A phenylalanine, the middle one of three in a row, marked the largely helical binding site on the target, a DUF4268 domain-containing protein from a Candidatus Woesearchaeota archaeon. All structures and outcomes described here were computed predictions, untested by experiment.

Target sequence: MPEKDKVVKELIIKQKAQFNMLEFYKFLSSWFEVNRYIFYETNYDDTRTDDKKSLKIKWNGSKDVDDYYRFSIKVTIELKNYEMIETEKEKLVDGELKVELESTLILDYEEKWQNNPTMKFLRSTADKFFFSSKHEKYIKELRNDTYDVFDKIKSFLNLQKFR

Starting minibinder, 87 residues: GETIREALSGGRTEEHLERVLFAEFARRFPESYRLKQLIDSGEASEADKERHIELADILKPQIYALLEEMAAVYEELEAEEAAEAAQ

Predicted structure:
């Protein structure tokens, strides 16, 4: 087992947006760092067909909250039909933005028992018996983190409108 | 009472392993066992749930030692039966 329990399936923002992508990245990186997550990019796809540009970026925040449980928050952004706007001060992106968040509680993230079926069964049984309350506590904590960063992304995008 | 080896000699299906394991849970970790029963019945307070978490953290090495003991006995019995069948 690594068992995965999806805590927040999907939080979505869709809007036409003009914003500083570097500032957005720095804001996300800062939030994850302050909350003790390791933050990293898992995918970057920038495509152009004729005059249409499309950008998709996936980031992941990962936090090992103990020797068995890991928090994972995935942030996906998509920009469709976007343009780069360069001023003397900064570079902005302008396009159809979609931001999607998803969070997962990962159990036994080191997969210590995968090669021993008997031990895997015994471990799963014991985990359900002794760690159910801790599991519930971690679900609540991860959900709170997920909604917190989602709310702050909304605030970031709103403040970008007043530049 | 009955040792783990004695209990597993009578059978080693998943149902049998679970039964033996729960008997050891009750014997070795009675406070955690009682708290789990309260949680499952919906009667546990928030303090009971916090205590259940605290005990799980304290007892983790002992819980895992039990799992390792039981798995070792399982493998030993399987090997003995395989060796006997090969004769």
């Amino acid at each position: 087992m690594p068992e995965k329990d999806k805590v927040v399936k999907e939080l979505i923002i869709k809007q036409k947006a003009q914003f500083n992508m570097l500032e957005f990245y720095k804001f996300l990186s800062s939030w994850f760092e302050v909350n003790r997550y390791i933050f990293y990019e898992t995918n970057y796809d920038d495509t152009r067909t004729d005059d249409k540009k499309s950008l998709k970026i996936k980031w992941n925040g990962s936090k090992d909250v103990d020797d068995y449980y890991r928090f994972s928050i995935k942030v996906t952004i998509e920009l469709k039909n976007y343009e780069m706007i360069e001023t003397e001060k900064e570079k902005l992106v302008d396009g159809e933005l979609k931001v999607e968040l998803e969070s997962t509680l990962i159990l036994d993230y080191e997969e210590k028992w995968q090669n021993n079926p008997t031990m895997k069964f015994l471990r799963s049984t014991a985990d359900k018996f002794f760690f159910s309350s801790k599991h519930e506590k971690y679900i609540k904590e991860l959900r709170n983190d997920t909604y917190d960063v989602f709310d702050k992304i909304k605030s970031f995008l709103n403040l970008q409108k007043f530049r | 009472g009955e040792t783990i080896r004695e209990a597993l000699s009578g059978g080693r299906t998943e149902e049998h392993l679970e039964r033996v394991l729960f008997a050891e849970f009750a014997r070795r970790f009675p406070e955690s066992y009682r708290l789990k029963q309260l949680i499952d019945s919906g009667e546990a307070s928030e303090a009971d749930k916090e205590r259940h978490i605290e005990l799980a953290d304290i007892l983790k090495p002992q819980i895992y030692a039990l799992l390792e003991e039981m798995a070792a006995v399982y493998e030993e019995l399987e090997a003995e039966e395989a060796a006997e069948a090969a004769q």

That phenylalanine, target F130, met binder helices 2, 3 and 4. Below, residues numbered 113 or higher belong to the target, as do the aspartates called target D66 and target D67. All others belong to the binder. Each mutant was compared with the parent sequence, the best design up to that point.

The first mutant combined F22L and Y33T. F22 had rested against T125 and F129, and Y33 against F129. Predicted binding improved, and both mutations were kept. The smaller side chains retained the same partners, while F25 reached T125 and Y64 gained a hydrogen bond to target D67. The interface may have settled differently, though neither mutation could be credited alone.

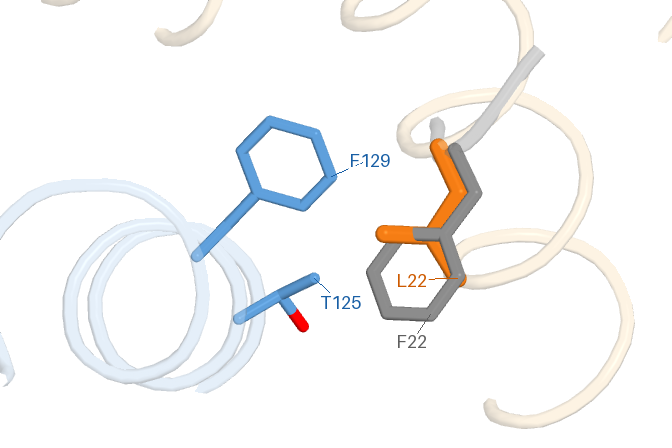
F22L beside target T125 and F129, with the old side chain in gray, the new one in orange and target residues in blue. Dashes in these pictures mark polar contacts in a single prediction; a bond that most other predictions lack is treated as absent in the text.

K36D and L67W replaced a lysine that touched F129 and hydrogen-bonded to the K128 backbone, and a leucine lying among W113, L122, R123 and A126. The pair reduced predicted binding. W67 added M119 and F131, but D36 lacked the hydrogen bond, and F25 lost T125 and F129. The bulky tryptophan may have disturbed packing elsewhere.

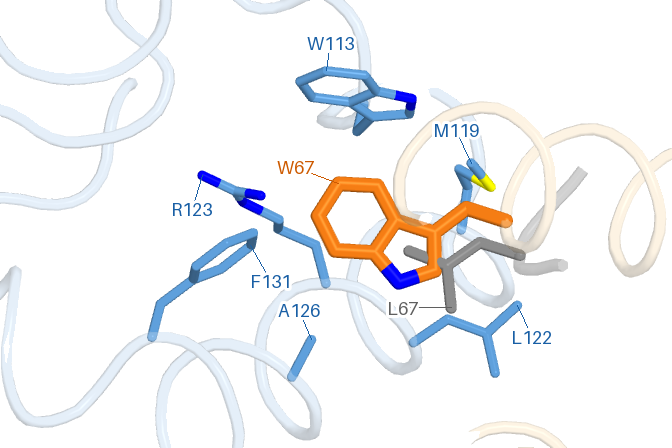
L67W among target W113, M119, L122, R123, A126 and F131.

Before the mutations E14G and I53K, E14 lay against F121, and I53 against S133, K134 and K137. Predicted binding was reduced. Both replacements only grazed the target. Glycine offers no side chain for packing, and a lysine at 53 was probably unwelcome beside the target's lysines.

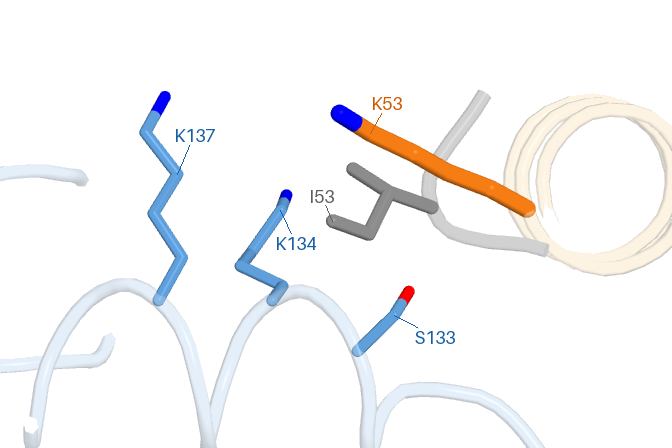
I53K near target S133, K134 and K137.

In helix 4, A71F and Y74H altered residues touching M119 and T118, respectively. With predicted binding improved, this mutant became the parent sequence. F71 spread across N116, T118 and M119, while H74 stayed on T118. The phenyl ring plausibly covered surface beyond alanine's reach, although the histidine may also have contributed.

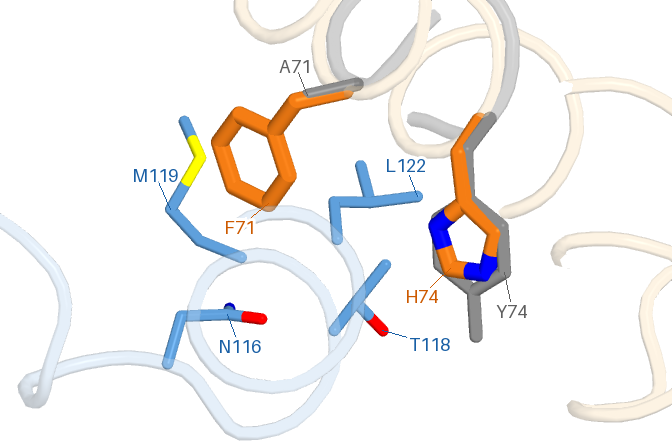
A71F and Y74H beside target N116, T118, M119 and L122.

F25I and F71L exchanged aromatic side chains for aliphatic ones. F25 had spanned T125, A126, F129 and F130, and F71 had covered N116, T118 and M119. The exchange reduced predicted binding. L71 kept its partners, but I25 lost T125 and A126, suggesting that isoleucine was too short to bridge that stretch of helix.

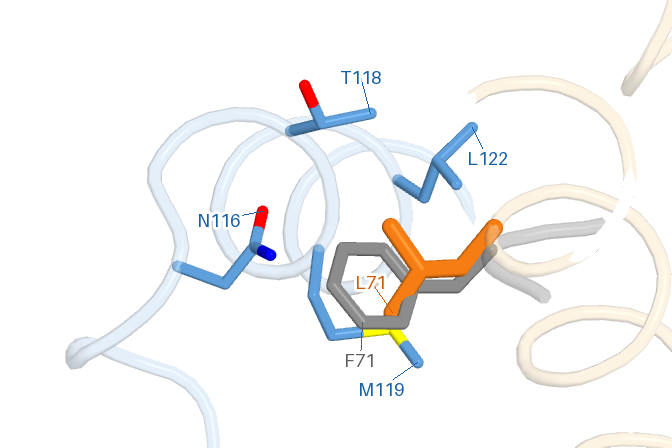
F71L beside target N116, T118, M119 and L122.

Another mutant joined I53W and K60T to F71L. Besides the packing of I53 around K134 and F71 around M119, this involved the salt bridges from K60 to target D66 and D67. Predicted binding was greatly reduced. T60 touched F131 and hydrogen-bonded to K134, W53 lost S133, and L71 again kept its partners. Losing the salt bridges was one likely cost.

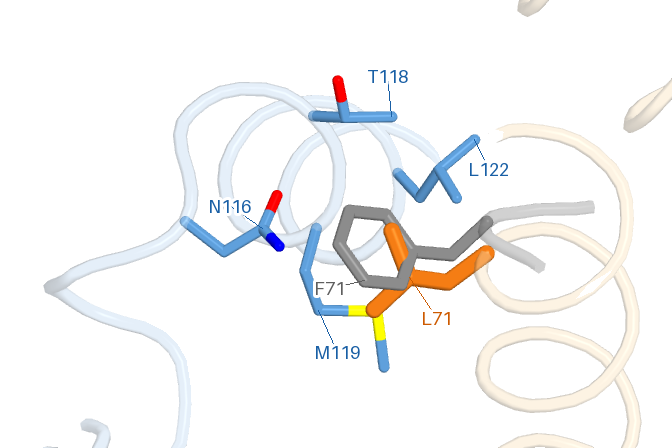
F71L in the triple mutant, with target N116, T118, M119 and L122.

I63V, M70N and E75D shortened side chains along helix 4, where I63 had met F130 and F131, M70 had met L122, and E75 had brushed N116. A large reduction in predicted binding followed. V63 no longer reached F131, and neither N70 nor D75 held a lasting contact. Hydrophobic target surface was probably left less well covered.

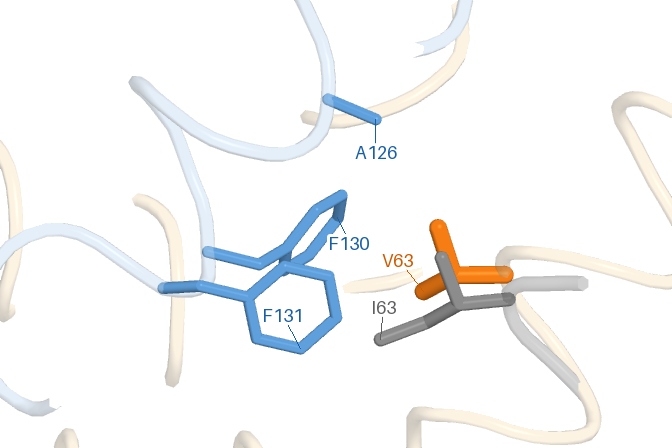
I63V near target A126, F130 and F131.

E14V and L17R changed neighbors of F121, while the accompanying K60M replaced the lysine paired with target D66 and D67. Predicted binding was reduced. V14 still met F121, but R17 scarcely did, and M60 lay against F131 without salt bridges. The mutant seemed to add charge at a nonpolar patch while removing it where it had partners.

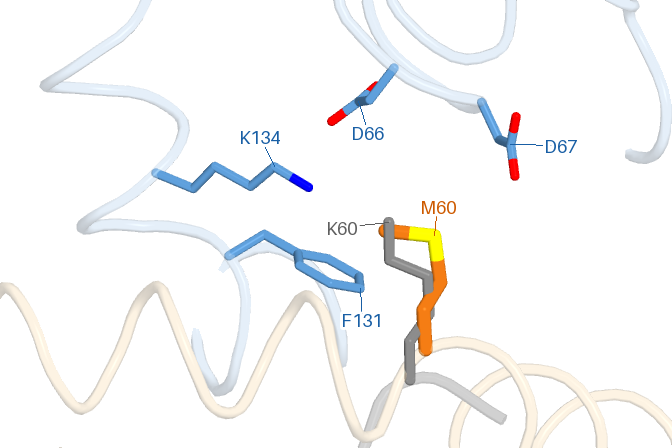
K60M near target D66, D67, F131 and K134.

L67D and F71A replaced the leucine among W113, L122, R123 and A126 and the ring over N116, T118 and M119. Together they reduced predicted binding. The new aspartate touched M119 and L122, and the alanine only M119. A carboxylate is costly to strip of water, and these nonpolar neighbors probably offered little in return.

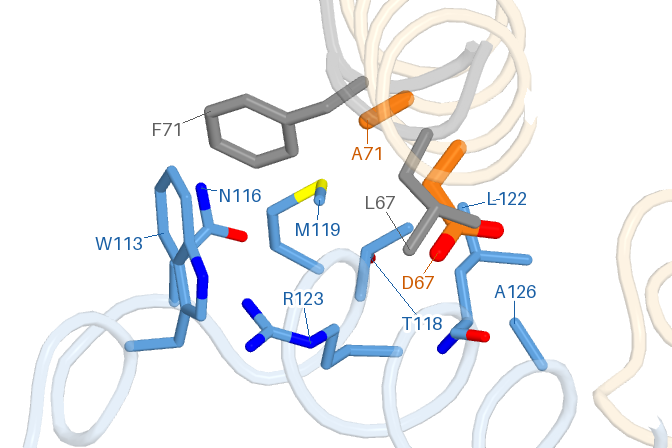
L67D and F71A with target W113, N116, T118, M119, L122, R123 and A126.

In helix 2, E18W and F25L altered a glutamate beside F121 and the ring spanning T125, A126, F129 and F130. The result was reduced predicted binding. W18 reached F121, T125 and F129, but L25 made no consistent contact. The added tryptophan apparently could not replace the packing supplied by F25.

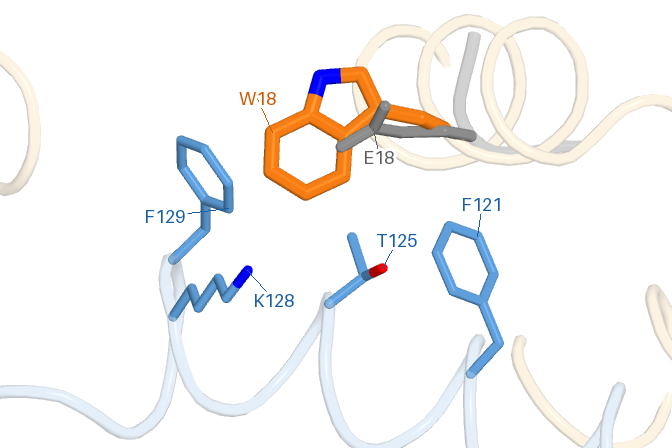
E18W beside target F121, T125, K128 and F129.

L67M and F71E returned to the residues covering the patch around W113, M119 and L122. Predicted binding was reduced. M67 traded A126 for M119, and E71 kept the ring's partners while hydrogen-bonding to N116. That bond may not have repaid the cost of placing a charge against M119.

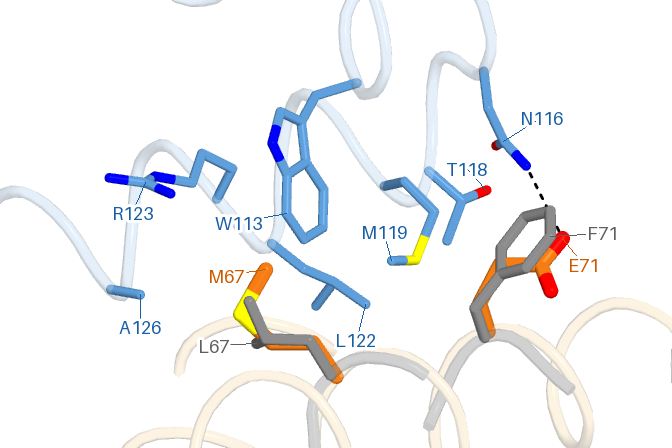
L67M and F71E with target W113, N116, T118, M119, L122, R123 and A126.

E14D accompanied Y64S. E14 had touched F121, while Y64 had leaned on W113 and hydrogen-bonded to target D67 and R123. This mutant showed reduced predicted binding. D14 remained on F121, but S64 merely skimmed W113 and R123. Serine preserved a hydroxyl group, but apparently lacked the reach to use it.

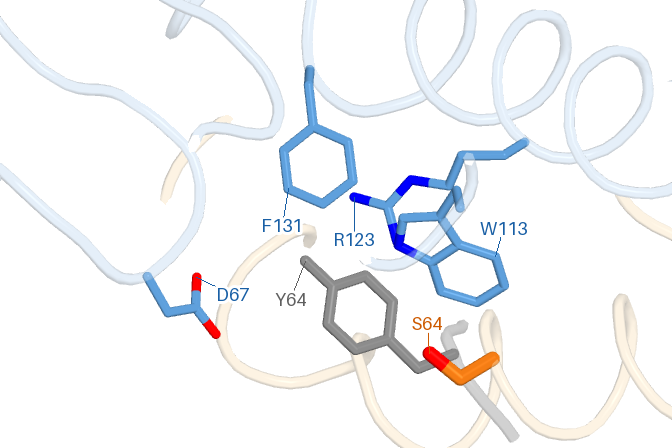
Y64S near target D67, W113, R123 and F131.

I53Q, M70Y and F71Y changed residues that had packed around K134, L122 and M119, respectively. Predicted binding was sharply reduced. Q53 hydrogen-bonded to the K134 backbone and Y71 to N116, while Y70 stayed on L122. However, position 53 lost K137 and H52 lost its hold on S133, which may have outweighed the new bonds.

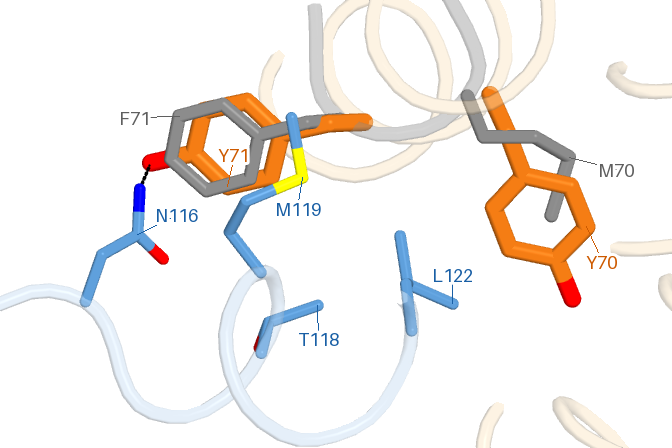
F71Y and M70Y beside target N116, T118, M119 and L122.

The next mutant carried E18L, K36L and A56G. E18 had touched F121, K36 had met F129 and the K128 backbone, and A56 had sat against F130 and F131. Predicted binding was essentially unchanged, so the parent sequence stood. L18 added F129, L36 lost the backbone hydrogen bond, and G56 hardly reached F131. Gains and losses may have cancelled.

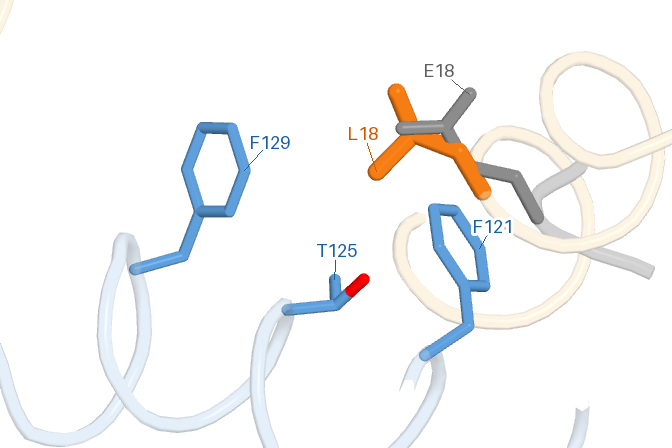
E18L beside target F121, T125 and F129.

I39T and I53Q made two isoleucines polar. I39 had only grazed S133, whereas I53 had lain along S133, K134 and K137. This greatly reduced predicted binding. T39 had no stable partner, and Q53 retained only K134, again bonding to its backbone. As before, a hydrogen bond seemed a poor substitute for isoleucine's packing.

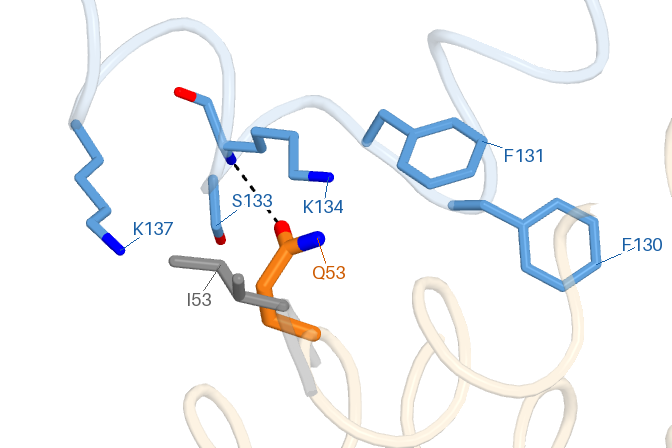
I53Q near target F130, F131, S133, K134 and K137.

L17F, T33Y and E68M changed a leucine on F121, a threonine on F129 and a glutamate with no regular target contact. Predicted binding improved, and all three entered the parent sequence. F17 reached T118 and L122 as well as F121, the restored Y33 stayed on F129, and M68 met W113 and M119. Broader nonpolar coverage was the likely benefit, though individual contributions could not be separated.

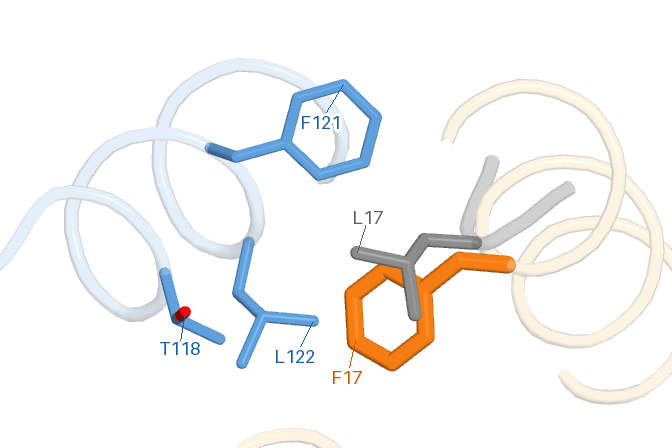
L17F beside target T118, F121 and L122.

F25L was then paired with H52Y. F25 had spanned T125, A126, F129 and F130, while H52 had touched F130 and hydrogen-bonded to S133 and the F129 backbone. Predicted binding was much reduced. L25 lost T125 and A126, and Y52 kept the backbone bond but lost S133. Both original side chains probably fitted this helix more closely.

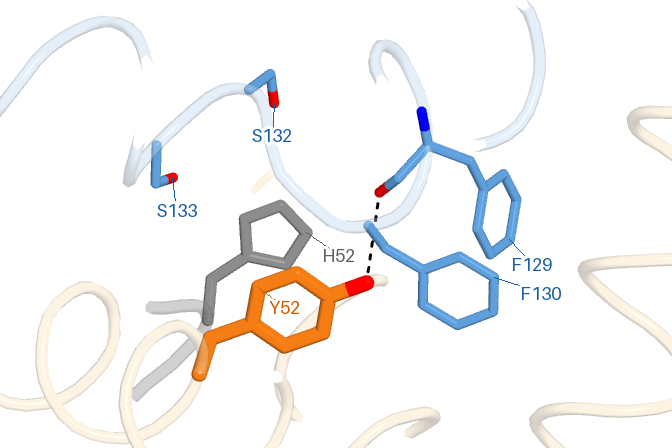
H52Y near target F129, F130, S132 and S133.

The best design overall carried L17F, F22L, E68M, A71F and Y74H. Its predicted binding was greatly improved over the start, and its interface was modelled with confidence.

Final sequence: GETIREALSGGRTEEHFERVLLAEFARRFPESYRLKQLIDSGEASEADKERHIELADILKPQIYALLMEMFAVHEELEAEEAAEAAQ

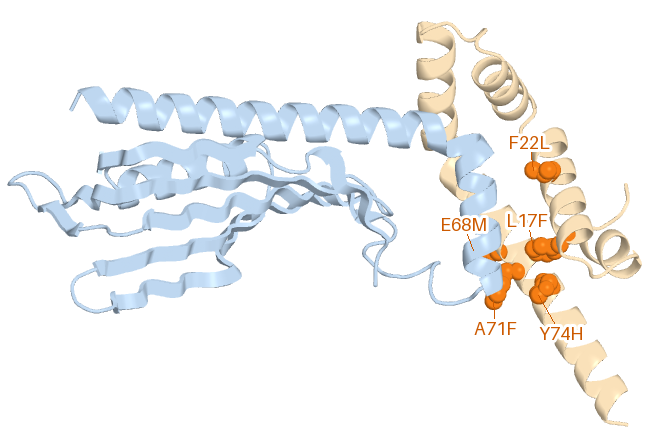
The final complex, with the target in pale blue, the binder in pale orange and side chains that differ from the start as orange spheres.

The predictions favored broad hydrophobic coverage of this target, although every mutant combined mutations, so preferences at single positions remained inferences. Phenylalanine suited binder position 25 against T125, A126, F129 and F130, position 17 around F121, and position 71 around M119. Aliphatic side chains completed the surface: I53 along K134 and K137, I63 on F130 and F131, and L67, M68 and M70 across W113, M119 and L122. The favored polar residues had specific partners, with H52 bonding to S133 and the F129 backbone, K60 to target D66 and D67, and Y64 to target D67 and R123.

The predictions disfavored mutants that shrank positions 25, 63, 64 or 71, removed the charge at 60, put tryptophan at 53 or 67, or placed charged or polar groups at 17, 53, 67, 70 or 71. New contacts served best when they extended the nonpolar surface while leaving its central packing and polar anchors in place.